Side-chain swaps in a minibinder against phenylalanyl-tRNA synthetase

The target came from the alpha subunit of a Flavobacteriaceae phenylalanyl-tRNA synthetase. Every structure and binding outcome here was predicted by modeling, not measured.

Target sequence: MRKDIDIPKVKDVHVAAVKVFNEEFEAYEWNVYLINNTNEAIEMVLIVSKGFDKKRETSLMRHKIEILPAKNFAKVEYLQEEVLKLNNEFKVTYFAGTKMMEKIFLFKPHTIKESVALKIPVIPEKGILAK

Starting 64-residue minibinder: QKKYSFQDENGEKFTVSADEIFQEMRRNGISEEAQNAVRRRLSSDDDDDDDDLIWFLAIFLFGI

Structure prediction before any mutation:
Amino acid sequence: MRKDIDIPKVKDVHVAAVKVFNEEFEAYEWNVYLINNTNEAIEMVLIVSKGFDKKRETSLMRHKIEILPAKNFAKVEYLQEEVLKLNNEFKVTYFAGTKMMEKIFLFKPHTIKESVALKIPVIPEKGILAK
Amino acid sequence: QKKYSFQDENGEKFTVSADEIFQEMRRNGISEEAQNAVRRRLSSDDDDDDDDLIWFLAIFLFGI
């Protein structure tokens, strides 16, 4: 691996799935959150999500957040049970100060499940971190 | 002043100037730091992802 390849890396910004009770439907659902575990606000956040496998691909969903303060989180979208068996990809683009950052976060099939939920940054709930 | 053009799904062409982009960023409460970062990226001679940045700005600022 060449050490002169300098690729900007996203650090302390996460995408997580958290199981939350929805009082309107009286049922638990998986919600996806963006987590800012940095010491500065992030701005102009654009999130593009899709689910896919070898056979199919869902429609793209777009979410924008004008600003997400340091050490804070925001809901991105709800994941229906039937998409948990797909790859669920979240491409996150944002500004941190003077830097434009981008990372693709992935939930592989069958990795979003309560039995493997762990402590996650900032959110006082257990969840699954996308990779 | 430099202008940026793109087409929506219906083939309609939209053109915006750099001034209009930064005006819209200010209207949305975007910080001067972020505006300067965008300005620097748009003025770069060797920015291979200008199209990606333009589409990002179109989606984020103008709802395209």
């Amino acid at each position: 691996m060449r050490k002169d390849i300098d690729i900007p890396k996203v650090k302390d910004v996460h995408v997580a799935a958290v199981k939350v009770f929805n009082e309107e439907f009286e049922a638990y659902e998986w919600n996806v959150y963006l987590i800012n575990n940095t010491n500065e606000a992030i701005e102009m956040v654009l999130i593009v999500s899709k689910g896919f496998d070898k056979k199919r691909e869902t429609s793209l969903m777009r979410h924008k957040i004008e600003i997400l303060p340091a050490k804070n989180f925001a809901k991105v979208e709800y994941l229906q049970e039937e998409v948990l068996k797909l790859n669920n990809e979240f491409k996150v683009t944002y500004f941190a100060g003077t830097k434009m950052m981008e990372k693709i976060f992935l939930f592989k099939p069958h990795t979003i499940k309560e039995s493997v939920a762990l402590k996650i940054p900032v959110i006082p709930e257990k969840g699954i971190l996308a990779k | 002043q430099k202008k940026y053009s793109f087409q929506d799904e219906n083939g309609e062409k939209f053109t915006v100037s750099a001034d209009e982009i930064f005006q819209e960023m200010r209207r949305n409460g975007i910080s001067e730091e972020a505006q300067n970062a965008v300005r620097r990226r748009l003025s770069s001679d060797d920015d291979d992802d200008d199209d990606d940045l333009i589409w990002f700005l179109a989606i984020f600022l103008f709802g395209i």

The binder's third helix lay against the target's strands, with Phe56 on a largely nonpolar patch and Phe60 beside it. Its second helix covered target Phe95, while Ser31, in the preceding loop, hydrogen-bonded to target Glu43. This design served as the current lead until a variant bettered it.

Trial 1. Isoleucine 30 to valine and serine 31 to glutamine changed binder loop residues that touched target Met44 and Glu43, respectively. The pair was predicted to impair binding. The variant could not be placed reliably, leaving the cause open.

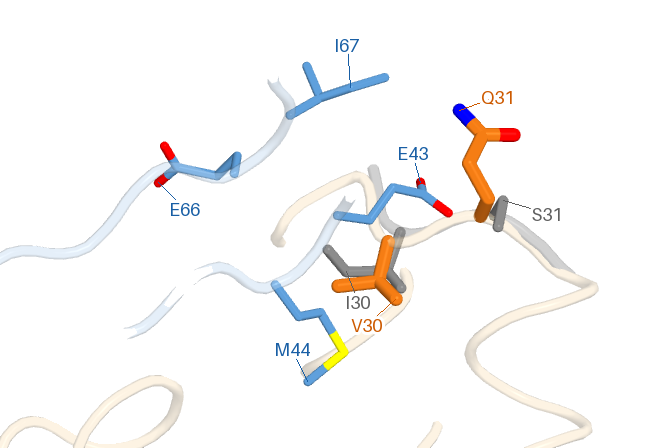
Isoleucine 30 to valine and serine 31 to glutamine, overlaid on the earlier pose, with old side chains gray, new ones orange, and target residues including Glu43 and Met44 blue. Throughout, dashed lines are the polar contacts of just the one model drawn; only those that persist from model to model count as bonds in the text.

Trial 2. Isoleucine 30 to glutamate, arginine 41 to glutamine and phenylalanine 56 to glutamine came together. Ile30 had touched target Met44, Arg41 had grazed target Met100, and Phe56 had contacted both. A weaker binder was expected. No dependable structure emerged, but polar replacements probably suited this greasy surface poorly.

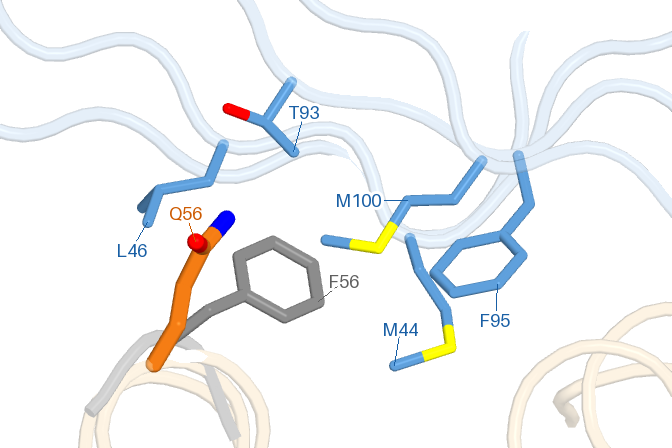
Phenylalanine 56 to glutamine, overlaid on the earlier pose near target Met44, Leu46 and Phe95.

Trial 3. Methionine 25 to isoleucine altered a contact with target Met44, while arginine 41 to glutamine shortened a side chain skimming target Met100. This was computed to be unfavorable. The binding geometry was uncertain, and neither swap could be singled out.

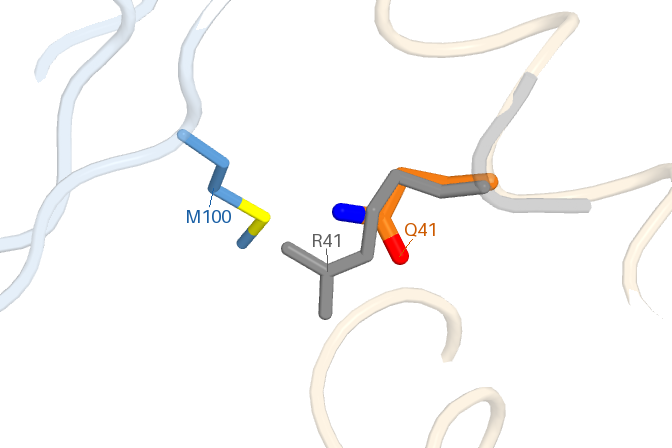
Arginine 41 to glutamine beside target Met100.

Trial 4. Serine 31 to glutamate, alone, replaced the hydrogen-bond partner of target Glu43. It was predicted to diminish binding. New contacts were unresolved, though a longer, negative side chain plausibly lost serine's close fit and repelled the target's glutamate.

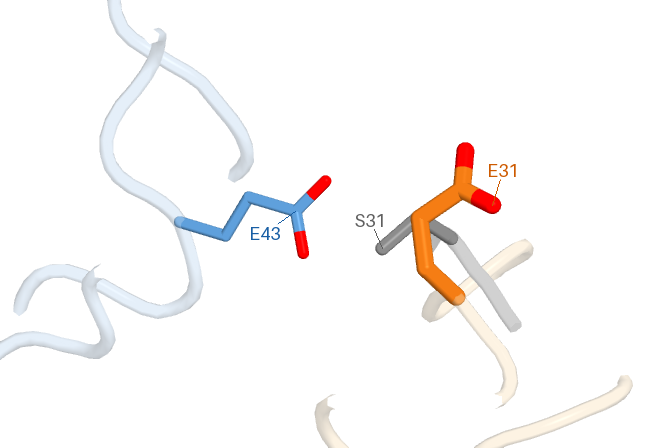
Serine 31 to glutamate beside target Glu43.

Trial 5. Methionine 25 to tryptophan and alanine 34 to methionine enlarged residues resting on target Met44 and Phe95, respectively. The variant was expected to be a weaker binder. Crowding was one possibility, with no trustworthy model to confirm it.

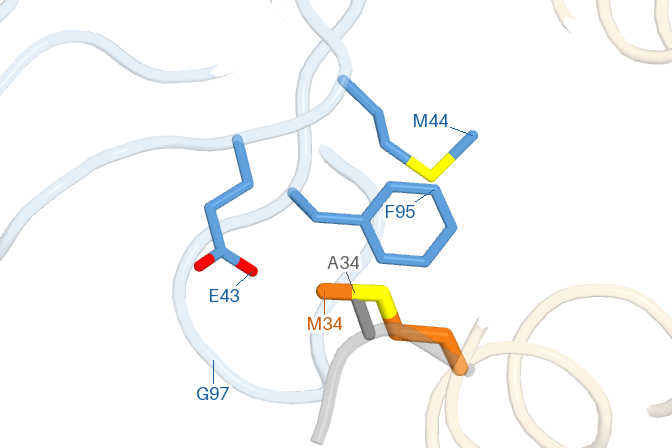
Alanine 34 to methionine near target Glu43, Met44 and Phe95.

Trial 6. Alanine 37 to histidine and phenylalanine 56 to tryptophan changed residues that both touched target Phe95, with Ala37 also meeting target Thr98. Together they were computed to be unfavorable. Placement was doubtful; either new ring may have been too large.

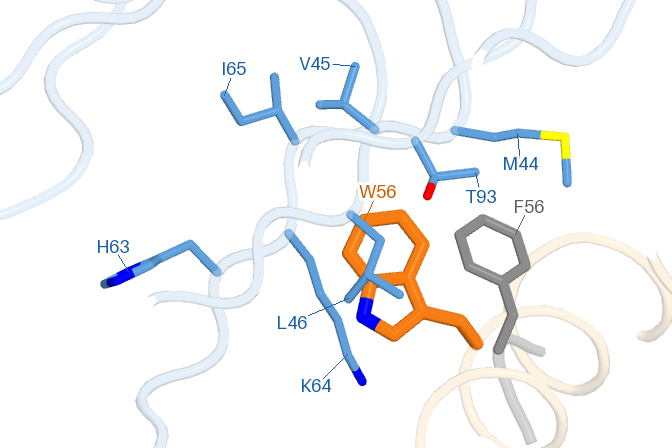
Phenylalanine 56 to tryptophan near target Met44, Leu46 and Thr93.

Trial 7. Phenylalanine 56 to glutamine, now alone, replaced the ring lying among target Met44, Leu46, Thr93, Phe95 and Met100. The swap was predicted to impair binding. Although no reliable arrangement resulted, a flexible amide probably could not cover this patch as an aromatic ring did.

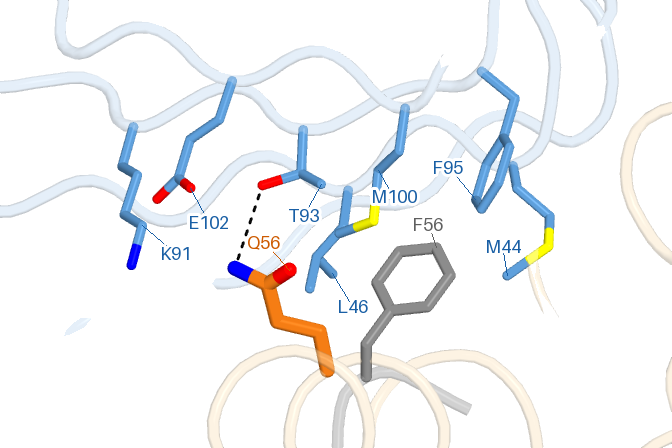
Phenylalanine 56 to glutamine among target Met44, Leu46, Phe95 and Met100.

Trial 8. Serine 31 to leucine accompanied phenylalanine 60 to leucine. Ser31 had bonded to target Glu43, and Phe60 had lain against target Met44, Val45 and Lys64 through Glu66. The result was expected to be a weaker binder. Its contacts stayed unclear, but losing either the hydroxyl or the broad ring could have mattered.

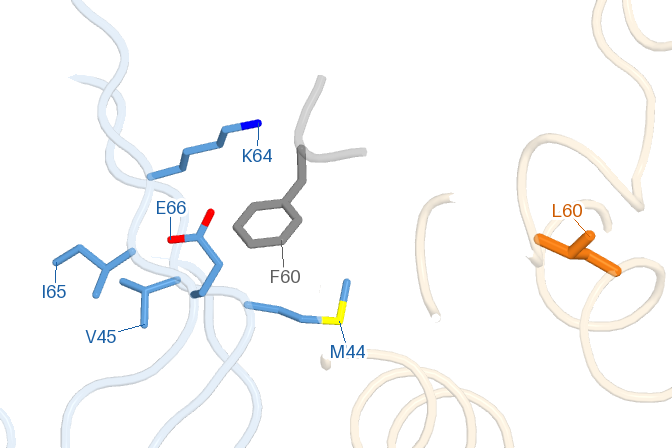
Phenylalanine 60 to leucine, overlaid on the earlier pose near target Met44, Lys64 and Glu66.

Trial 9. Glutamate 9 to alanine changed a loop residue without lasting target contact, and glutamate 33 to arginine changed a neighbor of target Gly97. The pair was predicted to improve binding and became the current lead. Arg33 still touched that glycine and Ala9 gained no steady partner, so contacts did not explain the gain. Reduced negative charge near target Glu40 and Glu43 may have helped.

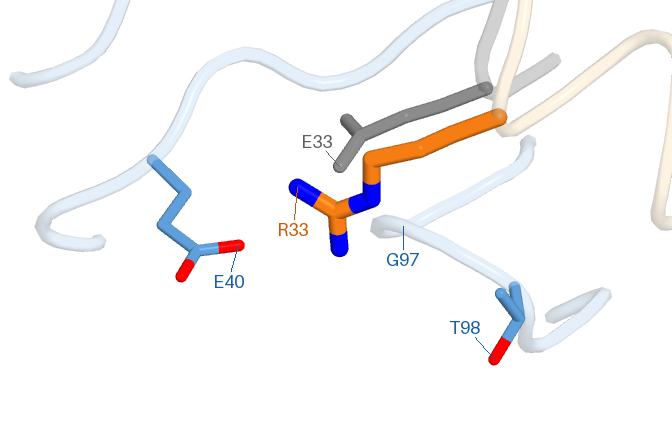
Glutamate 33 to arginine near target Glu40, Gly97 and Thr98.

Trial 10. Arginine 41 to tryptophan, aspartate 49 to tyrosine and leucine 53 to tryptophan introduced aromatic rings. Arg41 and Leu53 had rested on target Met100, and Asp49 on target Ile5. The set was computed to be unfavorable. No credible complex emerged; perhaps the tryptophans overcrowded the methionine.

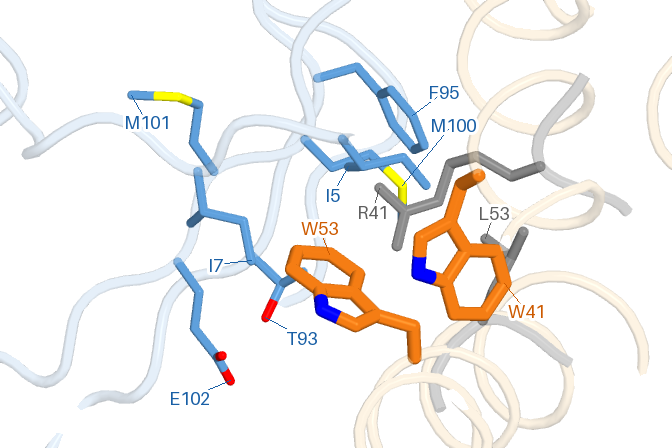
Leucine 53 to tryptophan and arginine 41 to tryptophan near target Phe95 and Met100.

Trial 11. Alanine 34 to valine enlarged a second-helix residue that now only brushed target Glu43, Met44 and Gly97. This lone swap was predicted to boost binding greatly and was kept. Val34 settled against target Glu43 and Phe95, suggesting that a small branched side chain filled a gap. Binder Leu61 also reached target Met44, while binder Ala37 and Arg41 drew away from target Phe95 and Met100.

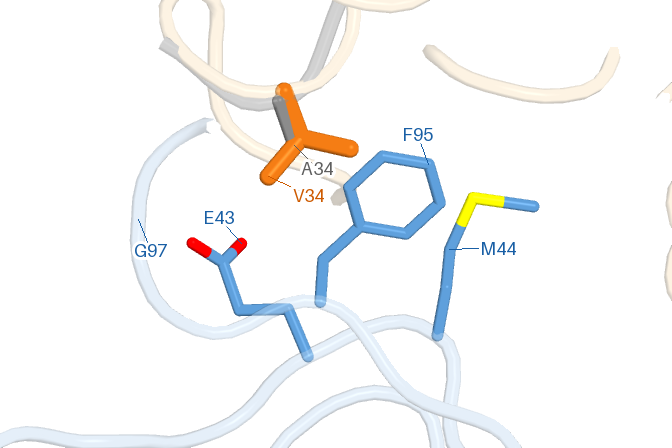
Alanine 34 to valine near target Glu43, Met44 and Phe95.

Trial 12. Phenylalanine 6 to valine altered a strand residue with no stable target contact, and phenylalanine 56 to tyrosine added a hydroxyl over the nonpolar patch. Expected to be a stronger binder, this variant became the current lead. Tyr56 kept the ring's contacts and hydrogen-bonded to the backbone of target Met44, a likely contributor, though never tested alone. Binder Arg33 also formed a salt bridge with target Glu43.

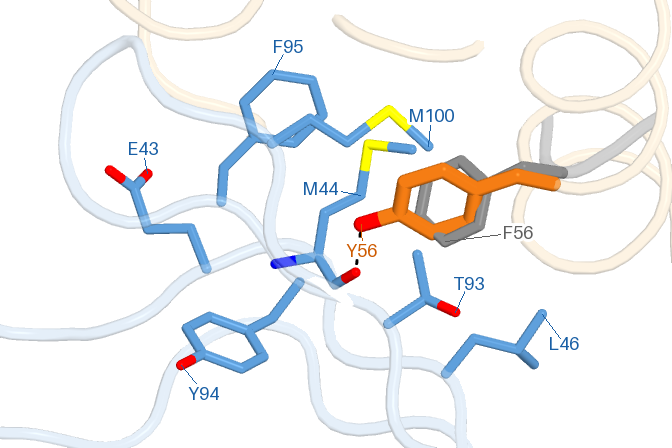
Phenylalanine 56 to tyrosine among target Met44, Leu46, Thr93 and Phe95.

Trial 13. Threonine 15 to isoleucine came with aspartate 52 to histidine. Thr15 had no regular target partner, and Asp52 had grazed target Met1 and Arg2. Predicted binding was essentially unchanged, so the current lead stayed. His52 touched and hydrogen-bonded to target Glu102, a reminder that a new bond need not bring a net gain.

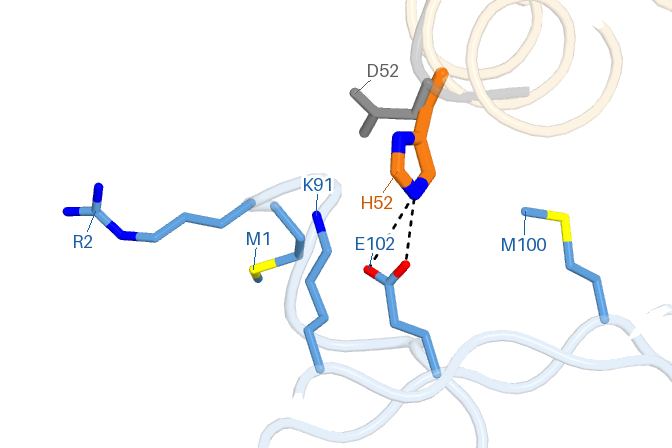
Aspartate 52 to histidine near target Met1, Arg2 and Glu102.

Trial 14. Methionine 25 to leucine, aspartate 52 to histidine and glycine 63 to serine replaced residues in faint contact with target Met44, the target's first two residues and target Arg62, respectively. The combination was computed to be favorable and carried forward. His52 met target Met100 and bonded to target Glu102, Leu25 remained marginal, and Ser63 held no steady contact. Elsewhere, binder Asn28 bonded to target Lys64 and binder Ala9 reached target Arg62, while Arg33 lost its salt bridge. The gain may have reflected this broader resettling; no single swap could be credited.

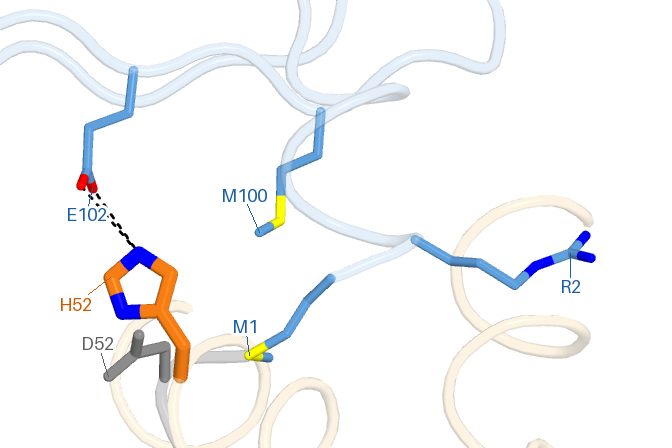
Aspartate 52 to histidine near target Met100 and Glu102.

Trial 15. Isoleucine 54 to leucine and isoleucine 59 to glutamine changed the third helix, where Ile54 lacked a consistent contact and Ile59 leaned on target Leu46. They were predicted to diminish binding sharply. The complex could not be modeled with confidence, but losing nonpolar contact at position 59 seemed the likelier cause.

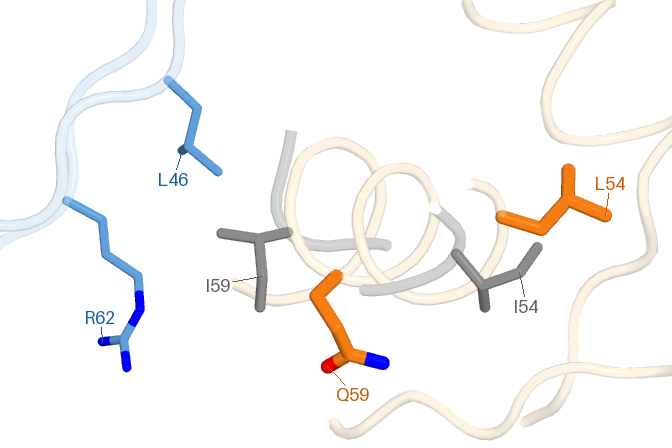
Isoleucine 59 to glutamine and isoleucine 54 to leucine, overlaid on the earlier pose with target Leu46 and Arg62.

Trial 16. Asparagine 28 to arginine replaced a hydrogen-bond partner of target Lys64, and isoleucine 64 to glutamine changed the binder's last residue, which lay along target Arg62, His63 and Lys64. This was computed to be unfavorable. Arg28 formed a salt bridge with target Glu66 but sat near the positive target Lys64, which binder Gln64 only skimmed. Repulsion or lost packing may have outweighed the bridge.

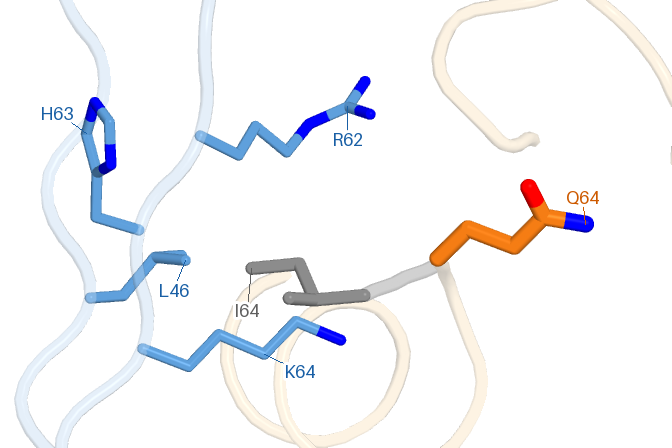
Isoleucine 64 to glutamine near target Arg62, His63 and Lys64.

Trial 17. Glutamate 20 to aspartate, at a position without persistent target contact, accompanied asparagine 28 to arginine, again replacing the partner of target Lys64. The pair was predicted to impair binding. Arg28 traded that bond for a salt bridge with target Glu66, and binder Tyr56 lost a bond to the backbone of target Thr93. As in trial 16, binder Ala9 and Ala37 lost contacts, suggesting that arginine shifted the fit.

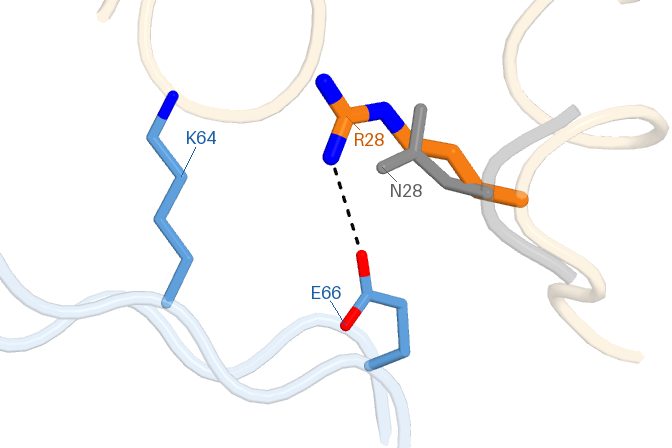
Asparagine 28 to arginine near target Lys64 and Glu66.

The best design came from trial 14 and was expected to be a far stronger binder than the start. It carried Val6, Ala9, Leu25, Arg33, Val34, His52, Tyr56 and Ser63.

Final sequence: QKKYSVQDANGEKFTVSADEIFQELRRNGISERVQNAVRRRLSSDDDDDDDHLIWYLAIFLFSI

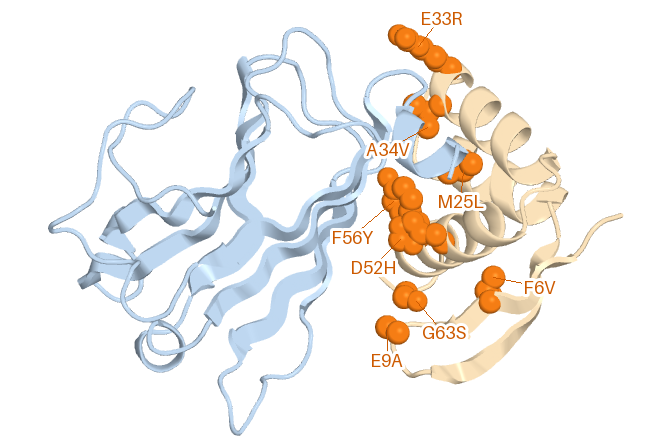
The final complex, with the target pale blue, the binder pale orange and side chains differing from the start as orange spheres.

The predictions favored a binder that covered target Met44, Leu46, Phe95 and Met100 with closely fitting, mostly nonpolar side chains. The clearest preferences, from single swaps, were valine over alanine at binder position 34, an aromatic ring over glutamine at 56, and serine over glutamate at 31, facing target Glu43. Combined swaps pointed less firmly to tyrosine at 56 for backbone hydrogen bonding, hydrophobic Ile30, Ile59, Phe60 and Ile64, neutral Asn28, and arginine at 33. The predictions disfavored variants that made those hydrophobic contacts polar, put arginine beside target Lys64, or added tryptophan's bulk around the target's methionines.